# Reading an antibody interface with holo-[acyl-carrier-protein] synthase

The target is holo-[acyl-carrier-protein] synthase from Streptococcus pneumoniae serotype 4.

Target sequence: MIVGHGIDIEELASIESAVTRHEGFAKRVLTAQEMERFTSLKGRRQIEYLAGRWSAKEAFSKAMGTGISKLGFQDLEVLNNERGAPYFSQAPFSGKIWLSISHTDQFVTASVILEENHES

Starting Fv, numbered sequentially along each chain: VH: EVQLVQSGAEVKKPGSSVKVSCKASGYTFTIYEISWVRQAPGQGLEWMGEIDPEIGKAYYAQKFQGRVTITADESTSTAYMELSSLRSEDTAVYYCARQGGGDSGFAYWGQGTLVTVSS VL: NFMLTQPHSVSESPGKTVTISCTRSSGSIERNGVQWYQQRPGSAPTTVIYRNTERPSGVPDRFSGSIDSSSNSASLTISGLKTEDEADYYCQSIEFDSGDVVFGGGTKLTVL

The two are predicted to dock like this:
């Protein structure tokens, strides 16, 4: 049963500006493992990665609604599986989390669906 | 220790193809992109392209688009570069190189593979 | 894409200082960053400067990098020249949008 849905959209230019103006911005958003990947990328691809992780974590927070009084970005981790698709490797939700991330030249968006055990 | 170990030297005829391997060790293979850079005798360094093993996507310099194919095999932690329709001008040392952490450019290089295209 | 222009060769005596320039034809060299590589004959390149000014562990502090935003150029400066510094030096930068990597043409440093 679907129990939550969240979406987020971000401008790549806004994320780039945040990174260049605030040295700690990426470290606040990304886990250590995500940060290693971020620093291995360059140019637009680096900014797209950070924007995608930010957008995914924002979408997750929206899907949880008011049930979370304080959600730290470090409590959420988004990695890629063997097929290269993004997924939450860490999140404060015990059911199934469906994640999709898409990009244009200017925007990134993420969609999160939360699913719990089937009810009879 | 991070290491990139390339396959051995090759002698090829014009019109054929060559496939060079680059076996990576000492790190999580999928995190870092691997680039291919060549150097003709007495010439400078020339970037050919790269692969992002995390998502399986390759990127190519325009000069080589259509002749080069870059792939990666995560199960063996090995990247490959295949150059087709070889000409004498393709005689060069071919390097694989990995990005360093912290935006540090190419921190790790393979030992190089000499490809000779004989007339 | 853009070009990185380096002098073809430079020479200087041991103990002296040499500067190797690298000029970027378009796009900000400061924003896109510059790496410097040293290559001795028969060897793979090694990094001597990354992120414009940073030295990897093990690189002597007589190697330094700098940026001049007004001329859109970078410089590698080697002080206290030693005969072992005789090598080819390459600058490298990226195209932000594509991620394409571009090397300068290389500079042969001769220590006389």
């Amino acid at each position: 049963m679907i129990v939550g849905h969240g979406i987020d959209i971000e401008e790549l230019a806004s994320i780039e500006s945040a990174v260049t103006r605030h040295e700690g911005f990426a470290k606040r958003v990304l886990t250590a493992q995500e940060m290693e990947r971020f620093t291995s990328l360059k140019g637009r691809r680096q900014i797209e990665y950070l924007a995608g992780r930010w957008s995914a974590k924002e979408a997750f927070s929206k899907a949880m609604g008011t049930g979370i009084s304080k959600l730290g970005f470090q409590d959420l981790e988004v990695l890629n599986n063997e097929r290269g698709a993004p997924y939450f490797s860490q999140a404060p939700f015990s059911g199934k989390i469906w994640l999709s991330i898409s990009h244009t030249d200017q925007f990134v968006t993420a969609s999160v669906i939360l699913e719990e055990n089937h009810e009879s | 220790e991070v290491q990139l170990v390339q396959s051995g030297a090759e002698v090829k005829k014009p019109g054929s193809s060559v496939k060079v391997s680059c076996k990576a060790s000492g790190y999580t293979f999928t995190i870092y992109e691997i680039s291919w850079v060549r150097q003709a005798p007495g010439q400078g360094l020339e970037w050919m392209g790269e692969i992002d093993p995390e998502i399986g996507k390759a990127y190519y310099a325009q000069k080589f688009q259509g002749r080069v194919t870059i792939t990666a095999d995560e199960s063996t932690s090995t990247a490959y570069m295949e150059l087709s329709s070889l000409r004498s001008e393709d005689t060069a040392v071919y390097y694989c190189a990995r990005q360093g952490g912290g935006d540090s450019g190419f921190a790790y290089w393979g030992q190089g593979t000499l490809v000779t295209v004989s007339s | 894409n853009f070009m990185l222009t380096q002098p073809h060769s430079v020479s200087e005596s041991p103990g002296k200082t040499v500067t190797i320039s690298c000029t970027r034809s378009s796009g900000s060299i400061e924003r896109n960053g510059v790496q410097w590589y040293q290559q001795r004959p028969g060897s793979a390149p090694t990094t001597v400067i990354y992120r414009n000014t940073e030295r990897p562990s093990g690189v002597p502090d007589r190697f330094s990098g700098s940026i001049d935003s007004s001329s859109n150029s970078a410089s590698l400066t080697i002080s206290g020249l030693k005969t072992e510094d005789e090598a080819d030096y390459y600058c490298q930068s990226i195209e932000f949008d594509s991620g394409d990597v571009v090397f300068g043409g290389g500079t042969k440093l001769t220590v006389l």

Every structure and outcome here is a computational prediction, and none has been checked by experiment.

## Around the target's K42 to R45 stretch

Problem: What does VH Y59D/VL D97Y, in CDR-H2 and CDR-L3, do to the starting design?

Solution: Computed binding goes down. In the parent, VH Y59 rests against target R45 and VL D97 forms a salt bridge with target R44. The mutant cannot be placed reliably, and either change could be responsible.

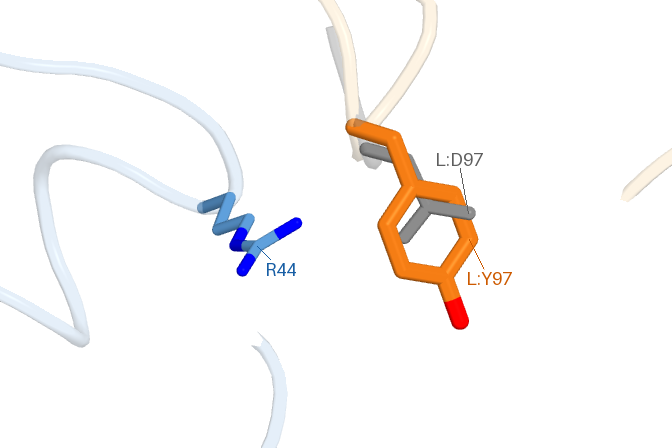
VL D97Y beside target R44, with the old side chain gray, the new one orange and the target blue. Dashes in these pictures mark polar contacts in a single prediction; the text follows the consensus of the predictions, so the two can differ.

Problem: How does VH E33W/VL I94Q, in CDR-H1 and CDR-L3, fare?

Solution: It ranks far lower. VH E33 pairs with the positive charges of target K42 and R45, while VL I94 lies against that lysine. Tryptophan removes a complementary charge and glutamine makes a nonpolar contact polar, but the mutant's pose is too uncertain to show which matters.

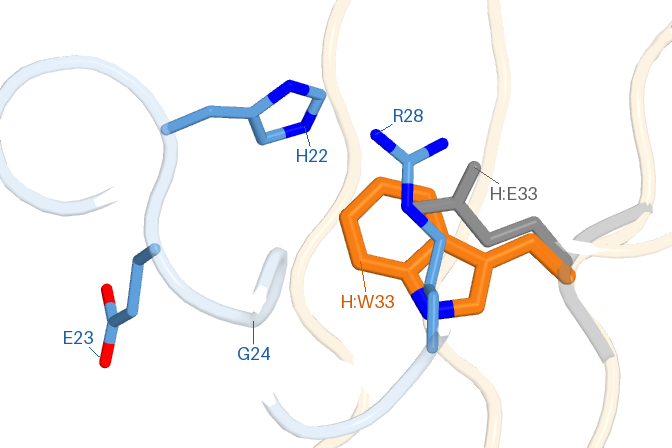
VH E33W, with the parent overlaid on the mutant's pose, near target H22, E23, G24 and R28.

Problem: What about VH E33Y/VL F96E, in the same loops?

Solution: Computed binding falls steeply, leaving no dependable pose. Along with the VH E33 charge, this mutant gives up the VL F96 ring, which lies against target E16, G43, R44 and I47. The new glutamate might also repel target E16.

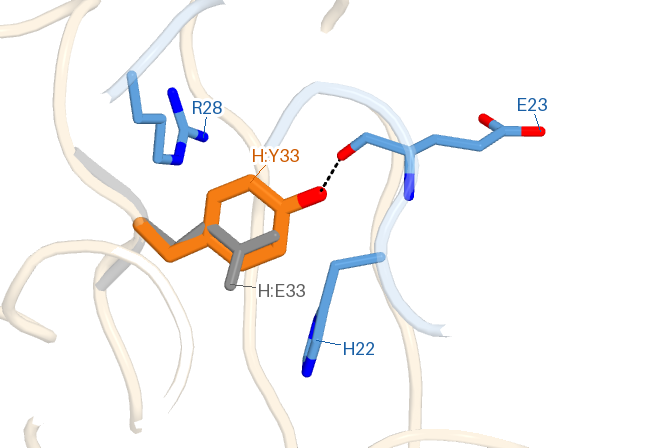
VH E33Y, with the parent overlaid on the mutant's pose, near target H22, E23 and R28.

## The light-chain loops and CDR-H3

Problem: Where does VL E30G/S98T, in CDR-L1 and CDR-L3, rank?

Solution: Slightly higher, and it becomes the parent. VL position 30 has no lasting target contact before or after. VL S98 only grazes target R45, whereas the threonine's backbone hydrogen-bonds to it. VH G102 also gains backbone hydrogen bonds with target T39 and L41, while some packing is lost, including VL F96 against target E16. Neither mutation can be credited alone.

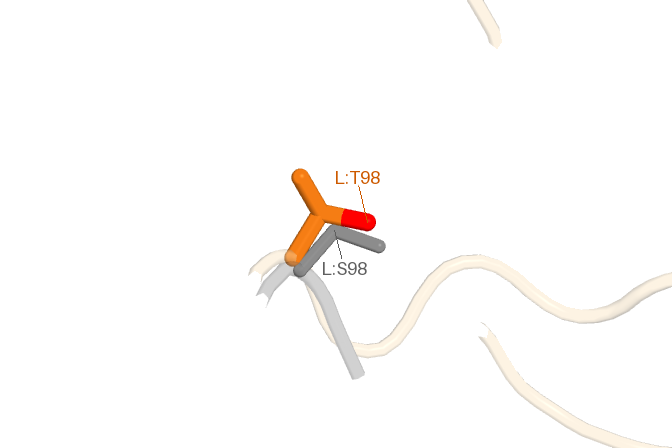
VL S98T, with no target residue near enough to draw.

Problem: What follows from VH G101Y/VL I94Y, in CDR-H3 and CDR-L3?

Solution: The mutant ranks far below the parent. VH G101 just brushes target T39 and S40, and VL I94 touches target K42. One or both sites may lack room for a ring, though the mutant's placement is too doubtful to confirm this.

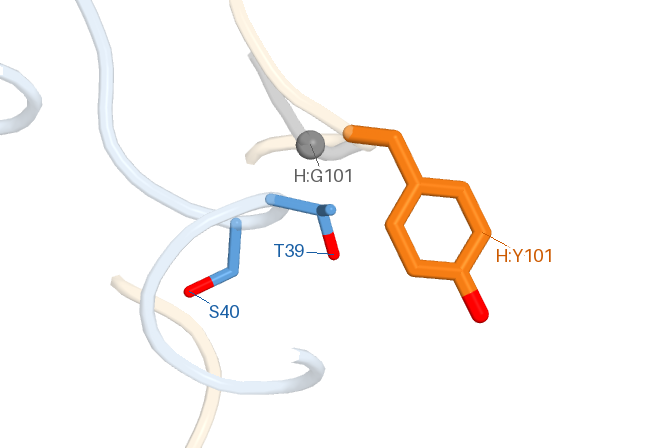
VH G101Y with target T39 and S40.

Problem: What is the effect of shortening a CDR-L3 side chain with VL E95D?

Solution: Computed binding goes down. Neither residue keeps a contact with the target. Elsewhere, a backbone hydrogen bond to target R45 shifts from VL T98 to VL G99, and VH E74 approaches the like-charged target E82. The effect may be indirect, as the contacts offer no clear cause.

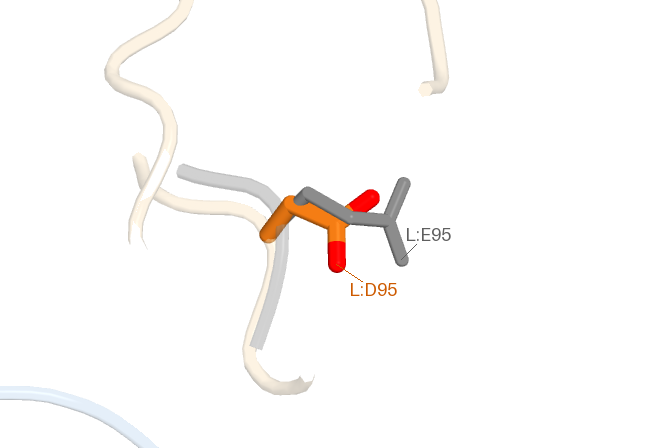
VL E95D, with no target residue within drawing range.

## Facing the target's arginines

Problem: How does VH Y59Q/VL D97Y compare with the parent?

Solution: It ranks far lower, with no reliable pose. Again the VH ring against target R45 and the VL carboxylate paired with target R44 disappear together. Both mutants carrying VL D97Y lose ground, but both also replace VH Y59, so the causes remain entangled.

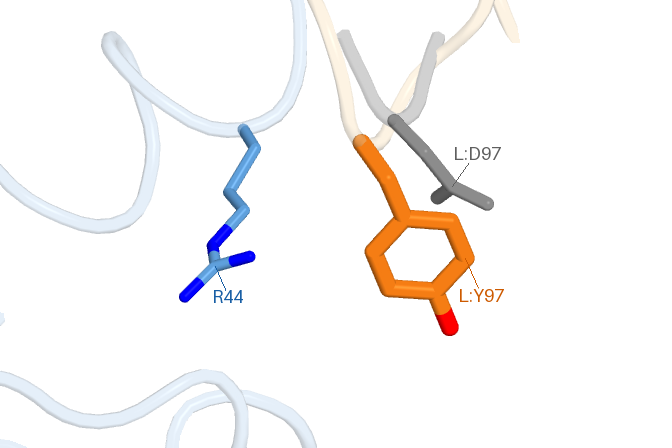
VL D97Y next to target R44.

Problem: What happens when VH E54R reverses a charge in CDR-H2?

Solution: Computed binding drops sharply. The parent's glutamate sits against target R37 and N80, while the mutant has no trustworthy placement. A long, positive side chain here plausibly crowds or repels target R37.

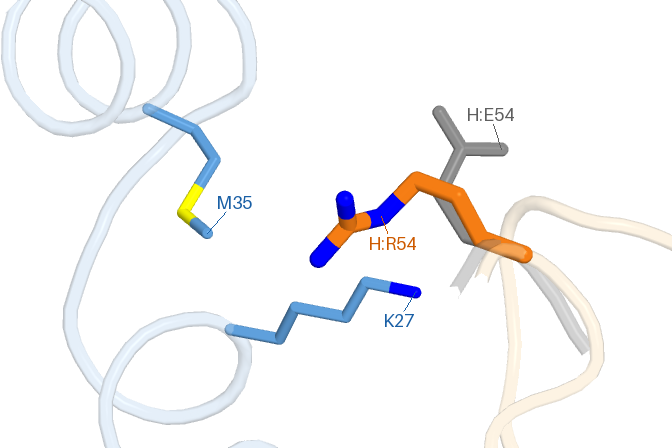
VH E54R, with the parent overlaid on the mutant's pose, near target K27 and M35.

Problem: Where does VH I31Y/VL F96I, in CDR-H1 and CDR-L3, land?

Solution: Far below the parent. VH I31 leans on target E36, and its backbone hydrogen-bonds to target R37 and S40. VL F96 covers target G43 and R44. Both mutations alter side-chain shape at a packing site, but the uncertain pose leaves the blame unassigned.

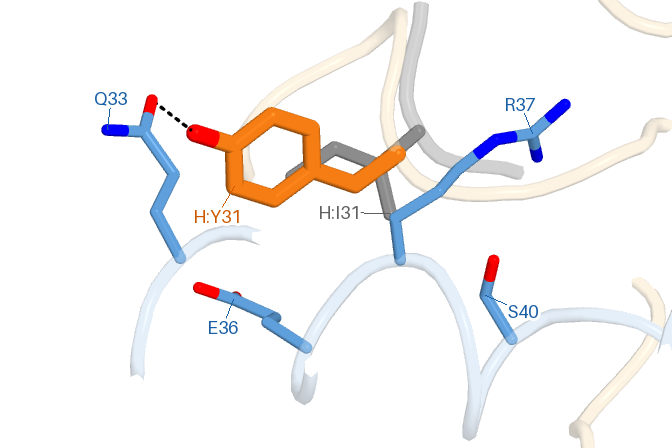
VH I31Y with target Q33, E36, R37 and S40.

Problem: What does VH E33F do on its own?

Solution: It ranks lower. The salt bridge with target R45 gives way to ring contacts with target L41 and R45. Gains elsewhere, including a salt bridge from VH E54 to target R37, do not compensate. A ring can apparently fit here, but a negative charge seems better suited to this basic patch. The steeper losses with tryptophan and tyrosine may therefore owe something to their accompanying mutations.

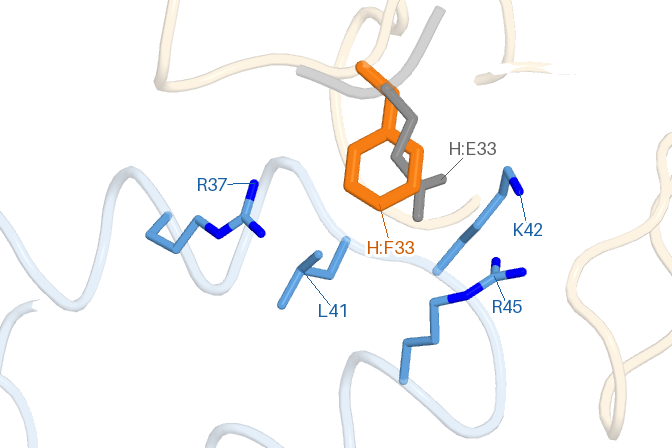
VH E33F among target R37, L41, K42 and R45.

## Along the target's T39 to R45 backbone

Problem: How does the single CDR-L3 mutation VL F96Q fare?

Solution: Computed binding goes far down, and the pose becomes unreliable. Phenylalanine lies over target G43 and R44 and shares a backbone hydrogen bond with the latter. Its broad, nonpolar face probably seats the loop, which would also fit the losses of the paired mutants carrying glutamate or isoleucine here.

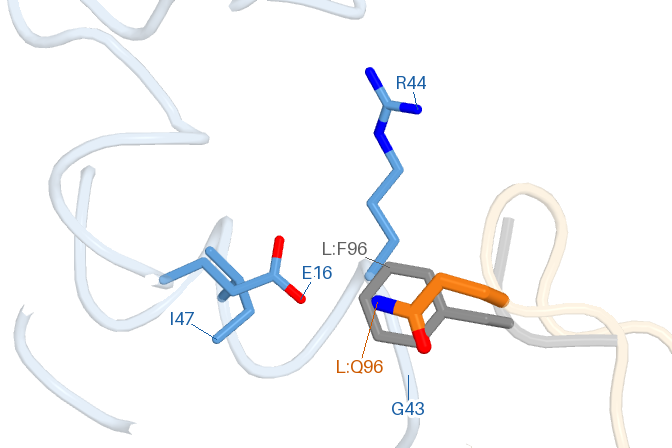
VL F96Q with target E16, G43, R44 and I47.

Problem: What comes of VL G99N, further along that loop?

Solution: It ranks slightly higher and is carried forward. Glycine offers only a backbone hydrogen bond to target K42. Asparagine keeps it, hydrogen-bonds through its side chain to the backbone of target K42 and R44, and nestles against target K42, G43 and R45. A small amide seems to suit this exposed main chain. Meanwhile, VL F96 regains target E16 and VL T98 loses its bond to target R45.

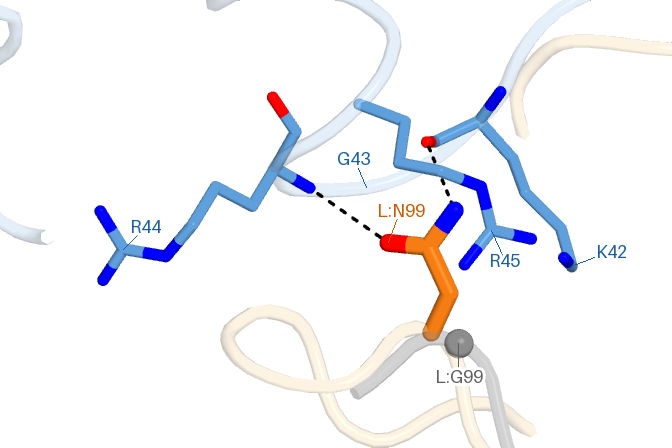
VL G99N with target K42, G43, R44 and R45.

Problem: What does VH E50Q/VL N99H, in CDR-H2 and CDR-L3, do?

Solution: Computed binding falls a long way. Glutamine removes the charge that VH E50 pairs with target K42 and R45, and histidine may not reproduce the asparagine's hydrogen bonds. Either could explain the loss, and there is no credible pose to inspect.

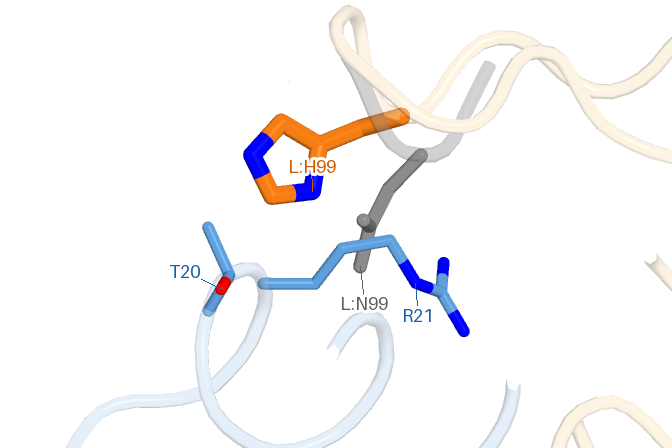
VL N99H, with the parent overlaid on the mutant's pose, near target T20 and R21.

Problem: Where does VH G102V, in CDR-H3, rank?

Solution: Far lower. Glycine bonds backbone to backbone with target T39 and L41. Valine keeps the bond to target T39 and presses against that residue, but loses the bond to target L41. The VL N99 backbone also lets go of target K42. A branched side chain probably hinders the close approach that glycine allows.

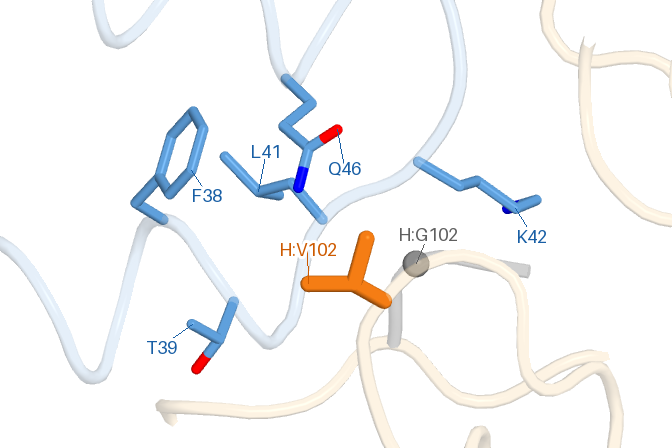
VH G102V with target F38, T39, L41, K42 and Q46.

## CDR-H2 and the target's N80 to G84 stretch

Problem: How does VH E54Q/G56R, in CDR-H2, compare with the parent?

Solution: Computed binding goes far up, and both mutations are kept. VH Q54 still rests against target R37 and N80 and adds a hydrogen bond to that arginine. VH G56 has no stable contact, whereas VH R56 hydrogen-bonds to the backbone of target E82. These gains appear to outweigh the loss of VH I55 packing against target G84 and of the VL N99 backbone bond to target K42. Neither mutation is tested alone, so their shares are unknown.

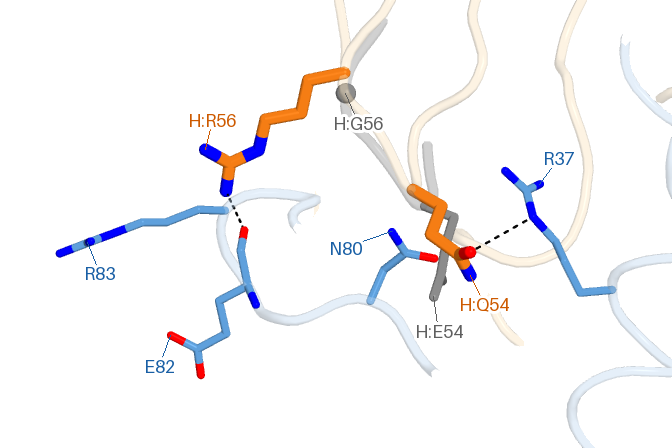
VH E54Q/G56R with target R37, N80, E82 and R83.

## The interface as a whole

The best design combines VH E54Q/G56R with VL E30G/S98T/G99N. It ranks far above the start, and its interface is predicted with confidence.

Final sequence: VH: EVQLVQSGAEVKKPGSSVKVSCKASGYTFTIYEISWVRQAPGQGLEWMGEIDPQIRKAYYAQKFQGRVTITADESTSTAYMELSSLRSEDTAVYYCARQGGGDSGFAYWGQGTLVTVSS VL: NFMLTQPHSVSESPGKTVTISCTRSSGSIGRNGVQWYQQRPGSAPTTVIYRNTERPSGVPDRFSGSIDSSSNSASLTISGLKTEDEADYYCQSIEFDTNDVVFGGGTKLTVL

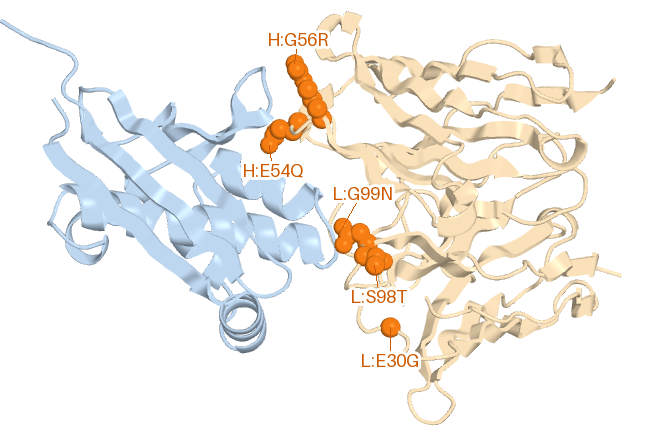
The final complex, with the target pale blue, the binder pale orange and side chains that differ from the start as orange spheres.

The predictions favor acidic side chains facing the target's basic stretch: VH E33 and E50 toward target K42 and R45, and VL D97 toward target R44. Of these, only VH E33 is tested alone. They also favor an aromatic ring at VL 96 and, less certainly, keeping VH I31, VH Y59 and VL I94 for packing. The salt bridges from VH D52 to target R37 and from VL R31 to target E16 are present in the best design but untested.

Along the target's backbone, the preferred residues are glycine at VH 102 and, by a small margin, asparagine at VL 99. In CDR-H2, glutamine at VH 54 and arginine at VH 56 are favored as a pair.

The predictions argue against placing arginine at VH 54, trading the VH E33 charge for a ring, making VL 96 polar, adding bulk at VH 102 or shortening VL E95.